How does a small helical protein take hold of a surface that is part oil and part salt? That is the problem posed by a DUF2487 domain-containing protein from Bacillaceae. At the site in question, a strand and its neighboring helices display a tryptophan and several leucines, with amides, lysines and carboxylates close by. A binder has to deal with both kinds of chemistry at once.

Here is the target: MQWNKQDLGQYLTAEEYIDTLLIPLVPISLATGEDMVKGAGQMETTNIFVKEMEKQYKGRIFLLPIYSYLSSPDLEAEAVRLNKWVENACQRPFRHVFFFTFDHQWKKQERLLSGNLLWLPSIKADDIQSKETKAVVNDQVSQLTELIKSYW

And here is our starting design, a 65-residue minibinder: SELEREIAELEAEVERLKAAGGPEAAEMVEEGEVALEEAKSSPHPKHGKIYLNFYRNYLALRARQ

Co-folded model of the target and the binder:
Amino acid sequence: MQWNKQDLGQYLTAEEYIDTLLIPLVPISLATGEDMVKGAGQMETTNIFVKEMEKQYKGRIFLLPIYSYLSSPDLEAEAVRLNKWVENACQRPFRHVFFFTFDHQWKKQERLLSGNLLWLPSIKADDIQSKETKAVVNDQVSQLTELIKSYW
Amino acid sequence: SELEREIAELEAEVERLKAAGGPEAAEMVEEGEVALEEAKSSPHPKHGKIYLNFYRNYLALRARQ
Repeated sequence: MQWNKQDLGQYLTAEEYIDTLLIPLVPISLATGEDMVKGAGQMETTNIFVKEMEKQYKGRIFLLPIYSYLSSPDLEAEAVRLNKWVENACQRPFRHVFFFTFDHQWKKQERLLSGNLLWLPSIKADDIQSKETKAVVNDQVSQLTELIKSYW
Repeated sequence: SELEREIAELEAEVERLKAAGGPEAAEMVEEGEVALEEAKSSPHPKHGKIYLNFYRNYLALRARQ
């Protein structure tokens, strides 16, 4: 299920079956033009991964829109906000909460999050276009869903 | 164990990257150290192997540059 009116209509009829919340996390920096292009590429790659993860487990994963935040060496404030989102989500019958990110700063501060962090090393956006890169991405998505499945 | 062997191989690769130096190598070292720590600390050997595979794929994609 994704965040749109059509999917929400289906979700609200079968909430108990869609028990896994997936929250993508993407940092933004406006410090330089290079940082802006790199961050936009990371957002595009993140969308590819999380949409494919949701597609592989259609009917169990609820994918939220990307949570965007200012790139920082300290994400404590963002963790506080994300944990409030998790508290709000507890009003629904979610059993599992996952965060997905390429931002290794979240891996360093993982214990601040009220959920399970799925982290990957960063992939350049221009690498995502080749056939060989798509095969690697599909394999990585399969391994990410194996991680999620181990909590079920 | 196979996981311990795989960890040792990637630790050696990270050490080669540290020795090579430069901003690109430093970035790859940082990503590798995160992946290796996750693999070592994971209570599930299958999870550890998955994180090592993520780093191997990352290195392979970087080598195409």

Every structure and every effect on binding that follows is computed, and none is measured.

The binder meets the target mainly with two helices. Its second helix faces the target's His104, Lys107 and Trp119, while its third lies along the target helix that carries Val136, Gln140 and Leu147. As we go, residues numbered above one hundred always belong to the target, and the others belong to the binder unless I say otherwise. Each variant is built on the best design so far, which we call the baseline, and is compared with it.

Consider arginine in place of Lys46. Relative to the baseline, the predicted affinity is neither raised nor lowered. The lysine, on the third helix, has no steady partner here, whereas the arginine lies against Glu146 and forms a salt bridge with it. An ion pair at the edge of an interface competes with water, which may be why it buys so little. We keep the lysine.

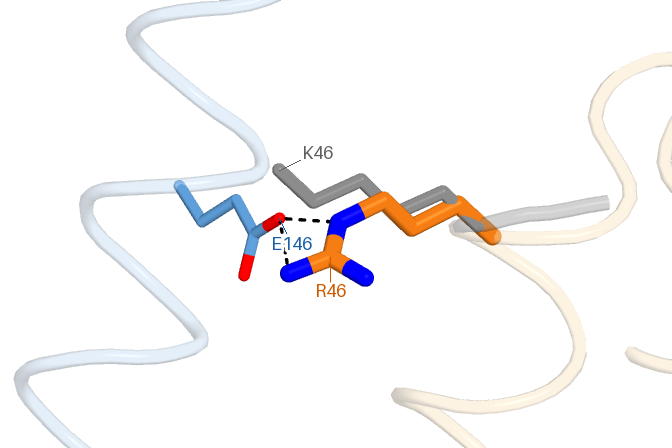
Arginine in place of Lys46 near the target's Glu146, with the old side chain in gray, the new one in orange and the target in blue. These views use one predicted model apiece and draw its polar contacts as dashes; some don't hold up in repeat predictions, and the text doesn't count them.

In terms of predicted binding, lysine in place of His44 together with glutamine in place of Asn57 is an improvement over the baseline. Position 44 is in a loop, and goes from no steady contact to just grazing Ser150. On the third helix, Asn57 rests against Val136 and Gln140. Glutamine, one methylene longer, keeps Val136 and hydrogen bonds to Asp139 and Gln140. Elsewhere, Arg64 finds Glu132 and a few contacts lapse. The amide's longer reach is a plausible explanation, though the two mutations are not separated. Both enter the baseline.

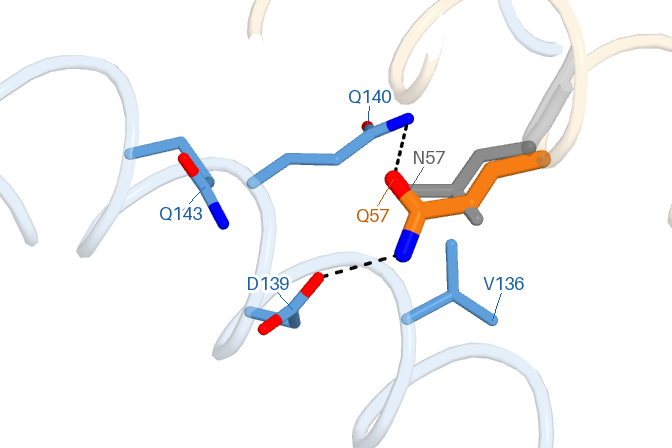
Glutamine in place of Asn57, with the target's Val136, Asp139, Gln140 and Gln143.

Now a mutant with threonine in place of Val34 and asparagine in place of Phe54; modelled binding is greatly diminished. On the second helix, threonine keeps valine's contacts with Lys107 and Trp119 and adds His104. On the third, the phenylalanine ring sits among Leu120, Pro121, Gln140, Gln143 and Leu144. Asparagine retains only Leu120 and Gln140, with a backbone hydrogen bond to the latter. I suspect that a small amide leaves this hydrophobic pocket underfilled, and we take neither mutation forward.

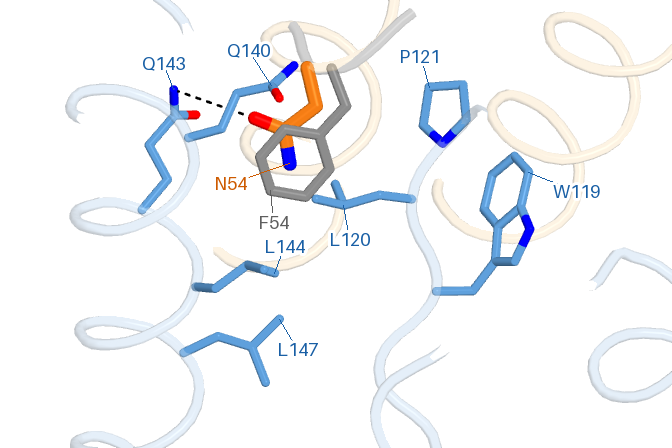
Asparagine in place of Phe54, with target residues including Leu120, Pro121, Gln140 and Leu144.

Consider tryptophan in place of Phe54, on its own. The predicted affinity falls far below the baseline. The model cannot settle on a reliable arrangement, so we have no new contacts to compare with those of the phenyl ring. Perhaps the bulkier indole fits the pocket poorly. Phenylalanine stays.

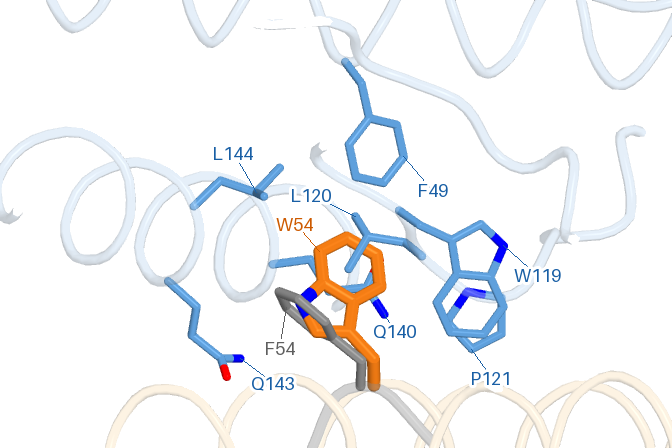
Tryptophan in place of Phe54, with target residues including Trp119, Leu120, Pro121 and Leu144.

Methionine in place of Glu38 is, in terms of computed binding, a large improvement. The glutamate, on the second helix, has a salt bridge to Lys107, but it also sits near the like charge of Glu110. Methionine gives up the bridge and lies against Lys107 and Trp119. Around it, Ser41 hydrogen bonds to Lys107, Tyr51 bonds to the backbone of Leu117, and His47 reaches Tyr151, while Val34 lets go of Lys107. A flexible nonpolar chain likely wins by covering the indole and the lysine's hydrocarbon stem while removing a repulsion. Met38 joins the baseline.

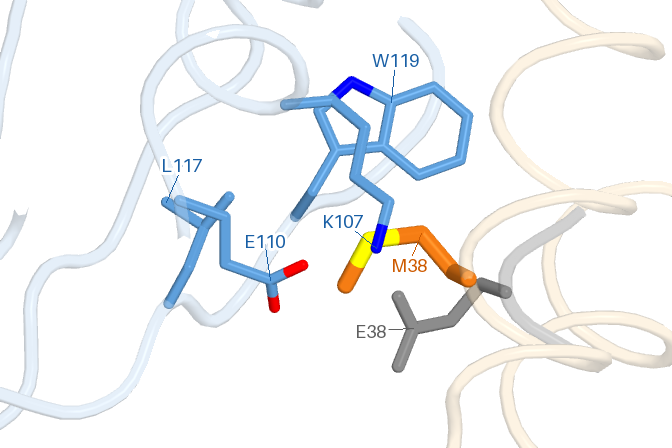
Methionine in place of Glu38, with the target's Lys107, Glu110, Leu117 and Trp119.

Take the mutant with lysine in place of Arg64; predicted binding is preserved. At this far end of the third helix, arginine both leans on Glu132 and pairs with its charge. Lysine keeps just the salt bridge. Either cation seems to serve, and the baseline retains arginine.

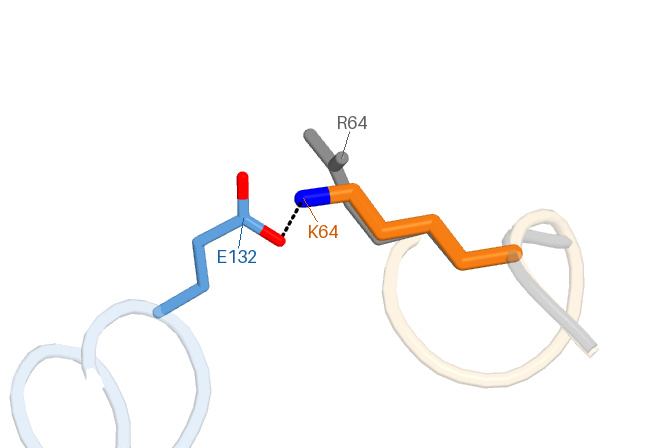
Lysine in place of Arg64, beside the target's Glu132.

Consider asparagine in place of Glu37. The expected affinity stays about where it is. Both side chains only brush Lys107 from the second helix, so the negative charge apparently contributes little. Glu37 remains.

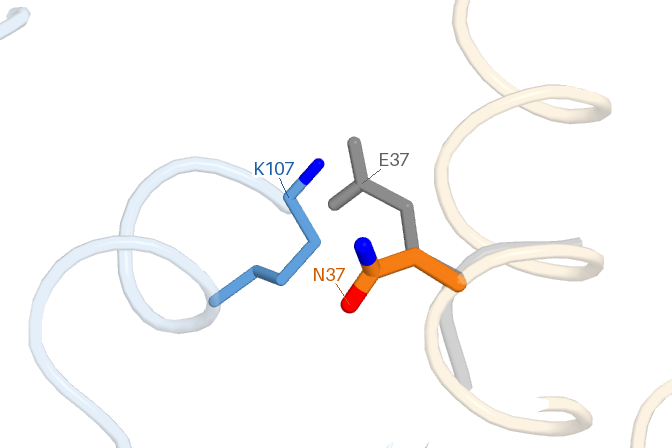
Asparagine in place of Glu37, beside the target's Lys107.

In terms of predicted binding, aspartate in place of both Ala35 and Glu37 is a long step backward. The alanine's methyl group sits against Trp119, but neither aspartate holds a steady contact. The whole binder shifts, with Glu30 leaving His104 and Glu31 leaving Pro121, although the third helix picks up some new contacts. A carboxylate is costly to strip of water beside an indole, and aspartate is also a poor helix former. Either could contribute, and the pair is dropped.

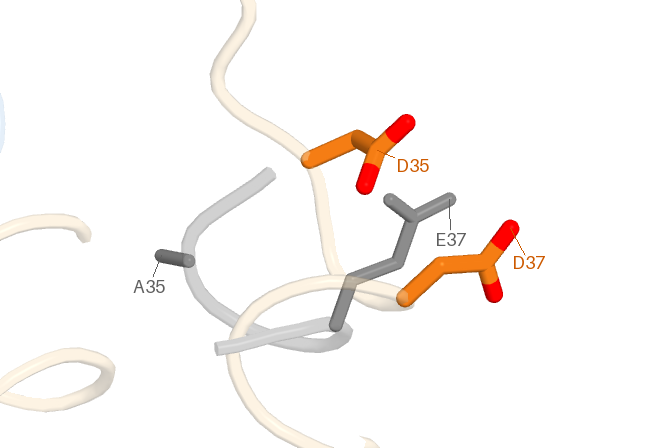
Aspartate in place of Ala35 and Glu37, with the old binder laid onto the new pose and no target residue near enough to draw.

Here is a mutant with tyrosine in place of His47 and glutamine in place of Phe54; computed binding is sharply diminished. Early in the third helix, histidine rests on Leu147 and Tyr151 and hydrogen bonds to Ser150. Tyrosine holds on to Ser150 alone. Glutamine hydrogen bonds to Gln140 and still touches Leu120, but loses Pro121, Gln143 and Leu144. Both positions surrender nonpolar contact, and the new hydrogen bonds seem not to repay it. The baseline stands.

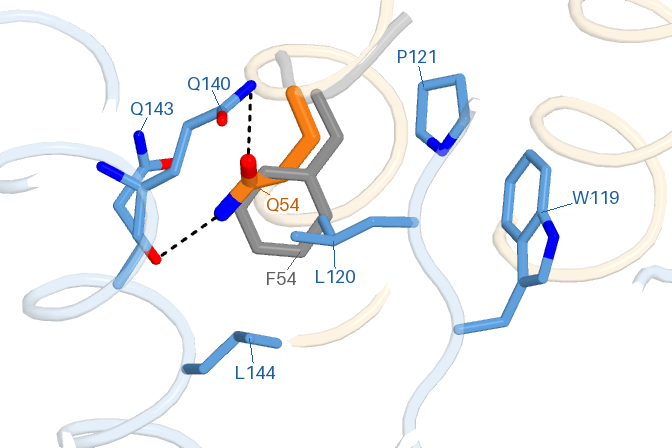
Glutamine in place of Phe54, with target residues including Leu120, Pro121, Gln140 and Leu144.

Consider tyrosine in place of His47, now with aspartate in place of Arg62. The predicted affinity is greatly lowered. This time the tyrosine touches Leu147 and Ser150, but lacks the histidine's hydrogen bond and its contact with Tyr151. Tyr51 also loses its bond to Leu117. Late in the third helix, Arg62 sits near the like charge of Lys124, so an acid might seem attractive, yet the aspartate scarcely reaches that lysine. Suspicion falls on the larger ring at 47, though it is never tested alone. We keep neither mutation.

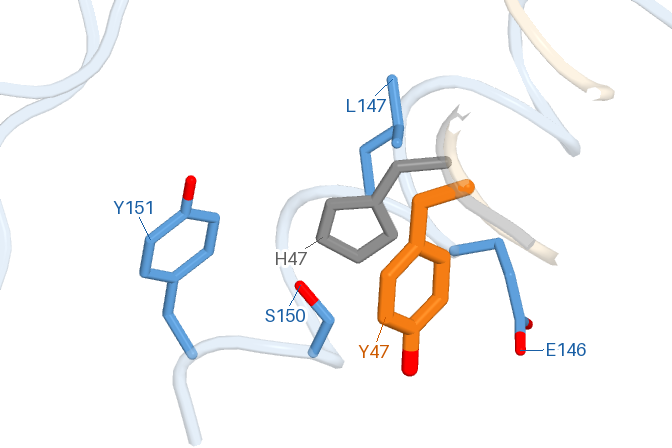
Tyrosine in place of His47, with the target's Glu146, Leu147, Ser150 and Tyr151.

For modelled binding, tryptophan in place of Phe54 with leucine in place of Gln57 is a major step backward. The indole does find a position here, reaching Ile123, Val137 and the target's own Phe49, and hydrogen bonding to the backbone of Pro121. But it leaves Gln143 and Leu144. Leucine keeps Val136 and cannot make the glutamine's hydrogen bonds. Notice that reaching new partners does not guarantee a better fit. The baseline is unchanged.

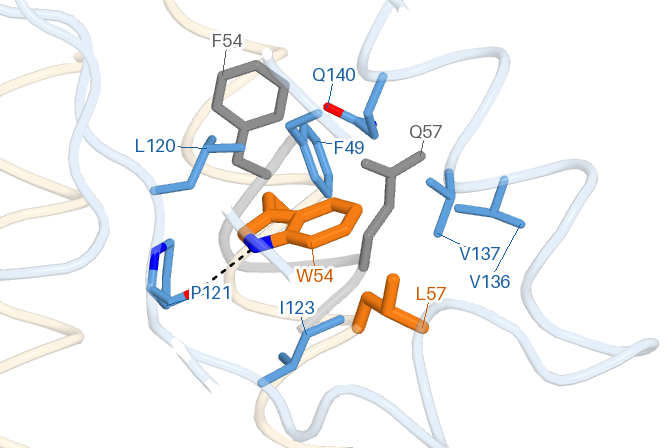
Tryptophan in place of Phe54 and leucine in place of Gln57, with target residues including Phe49, Pro121, Ile123, Val136 and Gln140.

Next is a mutant with arginine in place of Glu37 and glutamate in place of Lys46; predicted binding is diminished. Arginine lies against Lys107, which the glutamate only grazes. Lys46 pairs with Glu146 in the current baseline, and Glu46 has no steady partner. Each reversal puts a charge near a target residue of the same sign, so repulsion at either site could be responsible. Both are set aside.

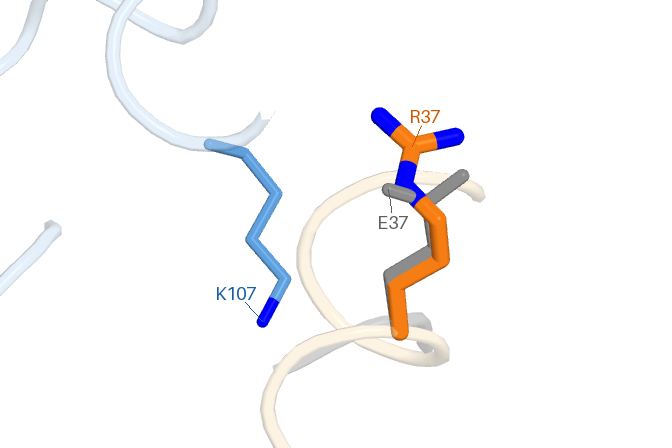
Arginine in place of Glu37, beside the target's Lys107.

Consider aspartate in place of Glu31 along with tryptophan in place of Phe54. The computed affinity drops steeply. On the second helix, aspartate keeps the contact with Pro121 and adds Trp119. The indole keeps most of the phenyl ring's partners but loses Pro121, while Gln57 no longer rests on Gln140 and Leu61 leaves Ile123. These modest changes do not fully explain so large a drop, but it agrees with what tryptophan does alone. We stay with the baseline.

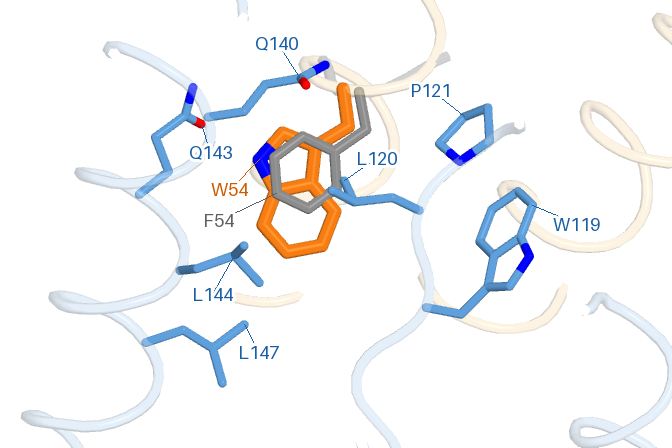
Tryptophan in place of Phe54, with target residues including Leu120, Pro121, Gln143 and Leu144.

In terms of predicted binding, isoleucine in place of Glu30 with threonine in place of Val34 is an improvement. On the second helix, isoleucine gives up the glutamate's hydrogen bond to His104 but still lies against that residue. Threonine, much the same shape as valine, keeps both His104 and Trp119. Nearby, Glu31 bonds to the backbone of Ser122 and Met38 reaches Leu117. The helix may be seated a little better, though we cannot say which mutation does it. Both go into the baseline, and threonine's presence here strengthens the case against Asn54 in the earlier pairing.

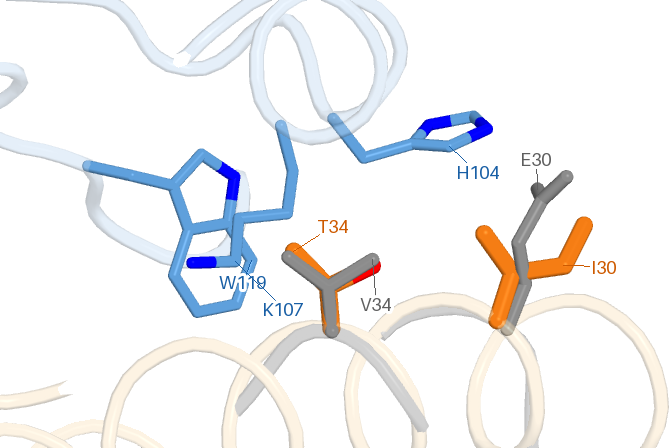
Isoleucine in place of Glu30 and threonine in place of Val34, with the target's His104, Lys107 and Trp119.

Now the mutant with alanine in place of Lys46; expected binding is preserved. The salt bridge to Glu146 disappears and nothing replaces it. So that bridge appears dispensable, and its loss alone is unlikely to explain the result of the double charge reversal. Lys46 stays.

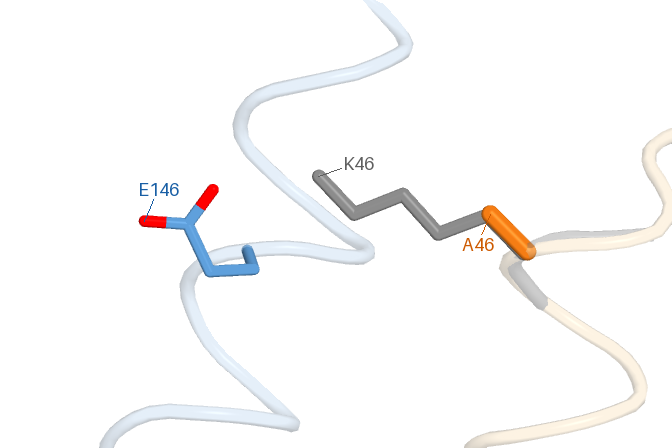
Alanine in place of Lys46, near the target's Glu146.

Consider alanine in place of Ile30 and tyrosine in place of Arg62. Relative to the baseline, the predicted affinity is lowered. Alanine loses touch with His104. Tyrosine removes the like charge near Lys124 and rests against it, and Glu27 gains a salt bridge to the target's Lys38. Since those changes look helpful, uncovering His104 is the likelier cost, although this pairing cannot prove it. Neither mutation is kept.

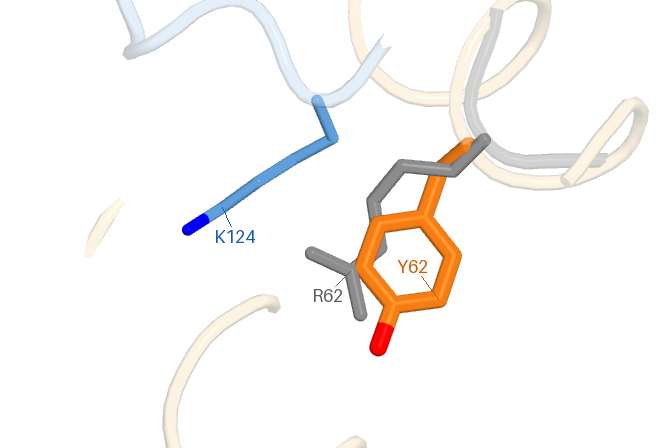
Tyrosine in place of Arg62, beside the target's Lys124.

In terms of modelled binding, isoleucine in place of Lys44 with leucine in place of Ile50 is neither a gain nor a loss. The loop gives up its faint contact with Ser150. On the third helix, leucine covers Gln143 and Leu147 just as isoleucine does, while a few contacts elsewhere lapse. Either isomer appears adequate at 50, and the baseline carries on as it is.

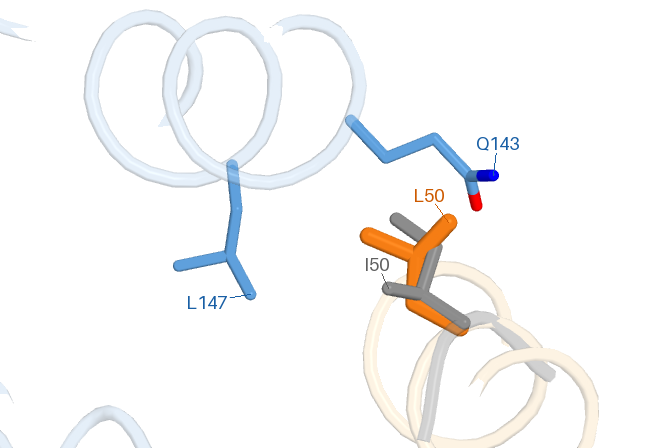
Leucine in place of Ile50, with the target's Gln143 and Leu147.

Take the mutant with glutamate in place of Thr34; predicted binding is diminished. Glutamate keeps His104 and Trp119 and reaches Lys107, but forms no salt bridge with it. Meanwhile Glu37 comes off Lys107 and Met38 comes off Leu117. A longer, charged side chain probably disturbs a spot that suits the compact, neutral valine and threonine. We keep Thr34.

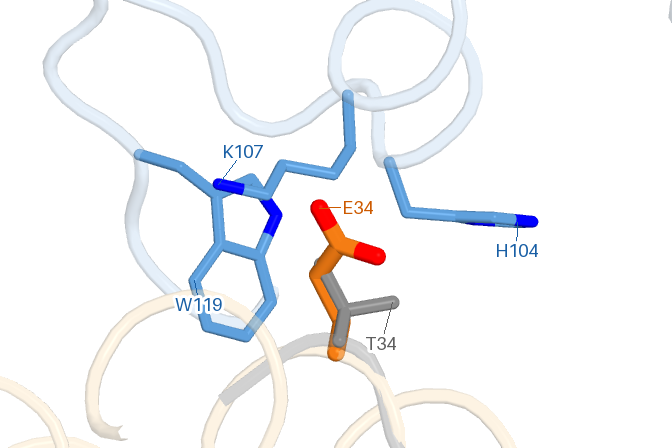
Glutamate in place of Thr34, with the target's His104, Lys107 and Trp119.

The best design overall, then, carries Ile30, Thr34, Met38, Lys44 and Gln57. Its interface is modelled with confidence, and it is predicted to bind far better than the starting design.

Its sequence is: SELEREIAELEAEVERLKAAGGPEAAEMVIEGETALEMAKSSPKPKHGKIYLNFYRQYLALRARQ

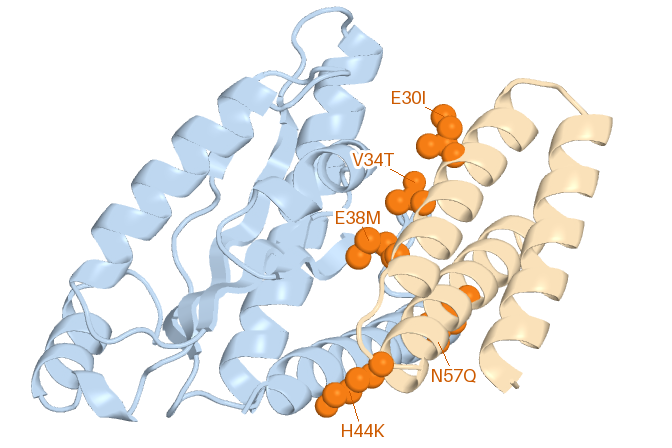
The final complex, with the target in pale blue, the binder in pale orange and the side chains that differ from the start as orange spheres.

So what does this target want? Along the binder's second helix, the predictions favor uncharged side chains over His104, Lys107 and Trp119. The clearest case is methionine at 38, which outperforms a salt-bridging glutamate. With it go a compact neutral residue at 34 and, on evidence from paired mutations, isoleucine at 30 and alanine at 35.

Along the third helix, they favor phenylalanine at 54, in the pocket formed by Leu120, Pro121 and Leu144, and either isoleucine or leucine at 50. Less directly, they support histidine at 47 beside Ser150 and Tyr151, and glutamine at 57 to hydrogen bond with Asp139 and Gln140.

They argue against an indole or an amide at 54 and an acid at 34 or 38. More tentatively, they argue against aspartate at 35, tyrosine at 47 and reversing the charges at 37 and 46 together. Milder mutations at 37, 46 and 64 make little difference. In these models, covering the target's nonpolar surface with side chains of the right size matters more than collecting salt bridges around its edge.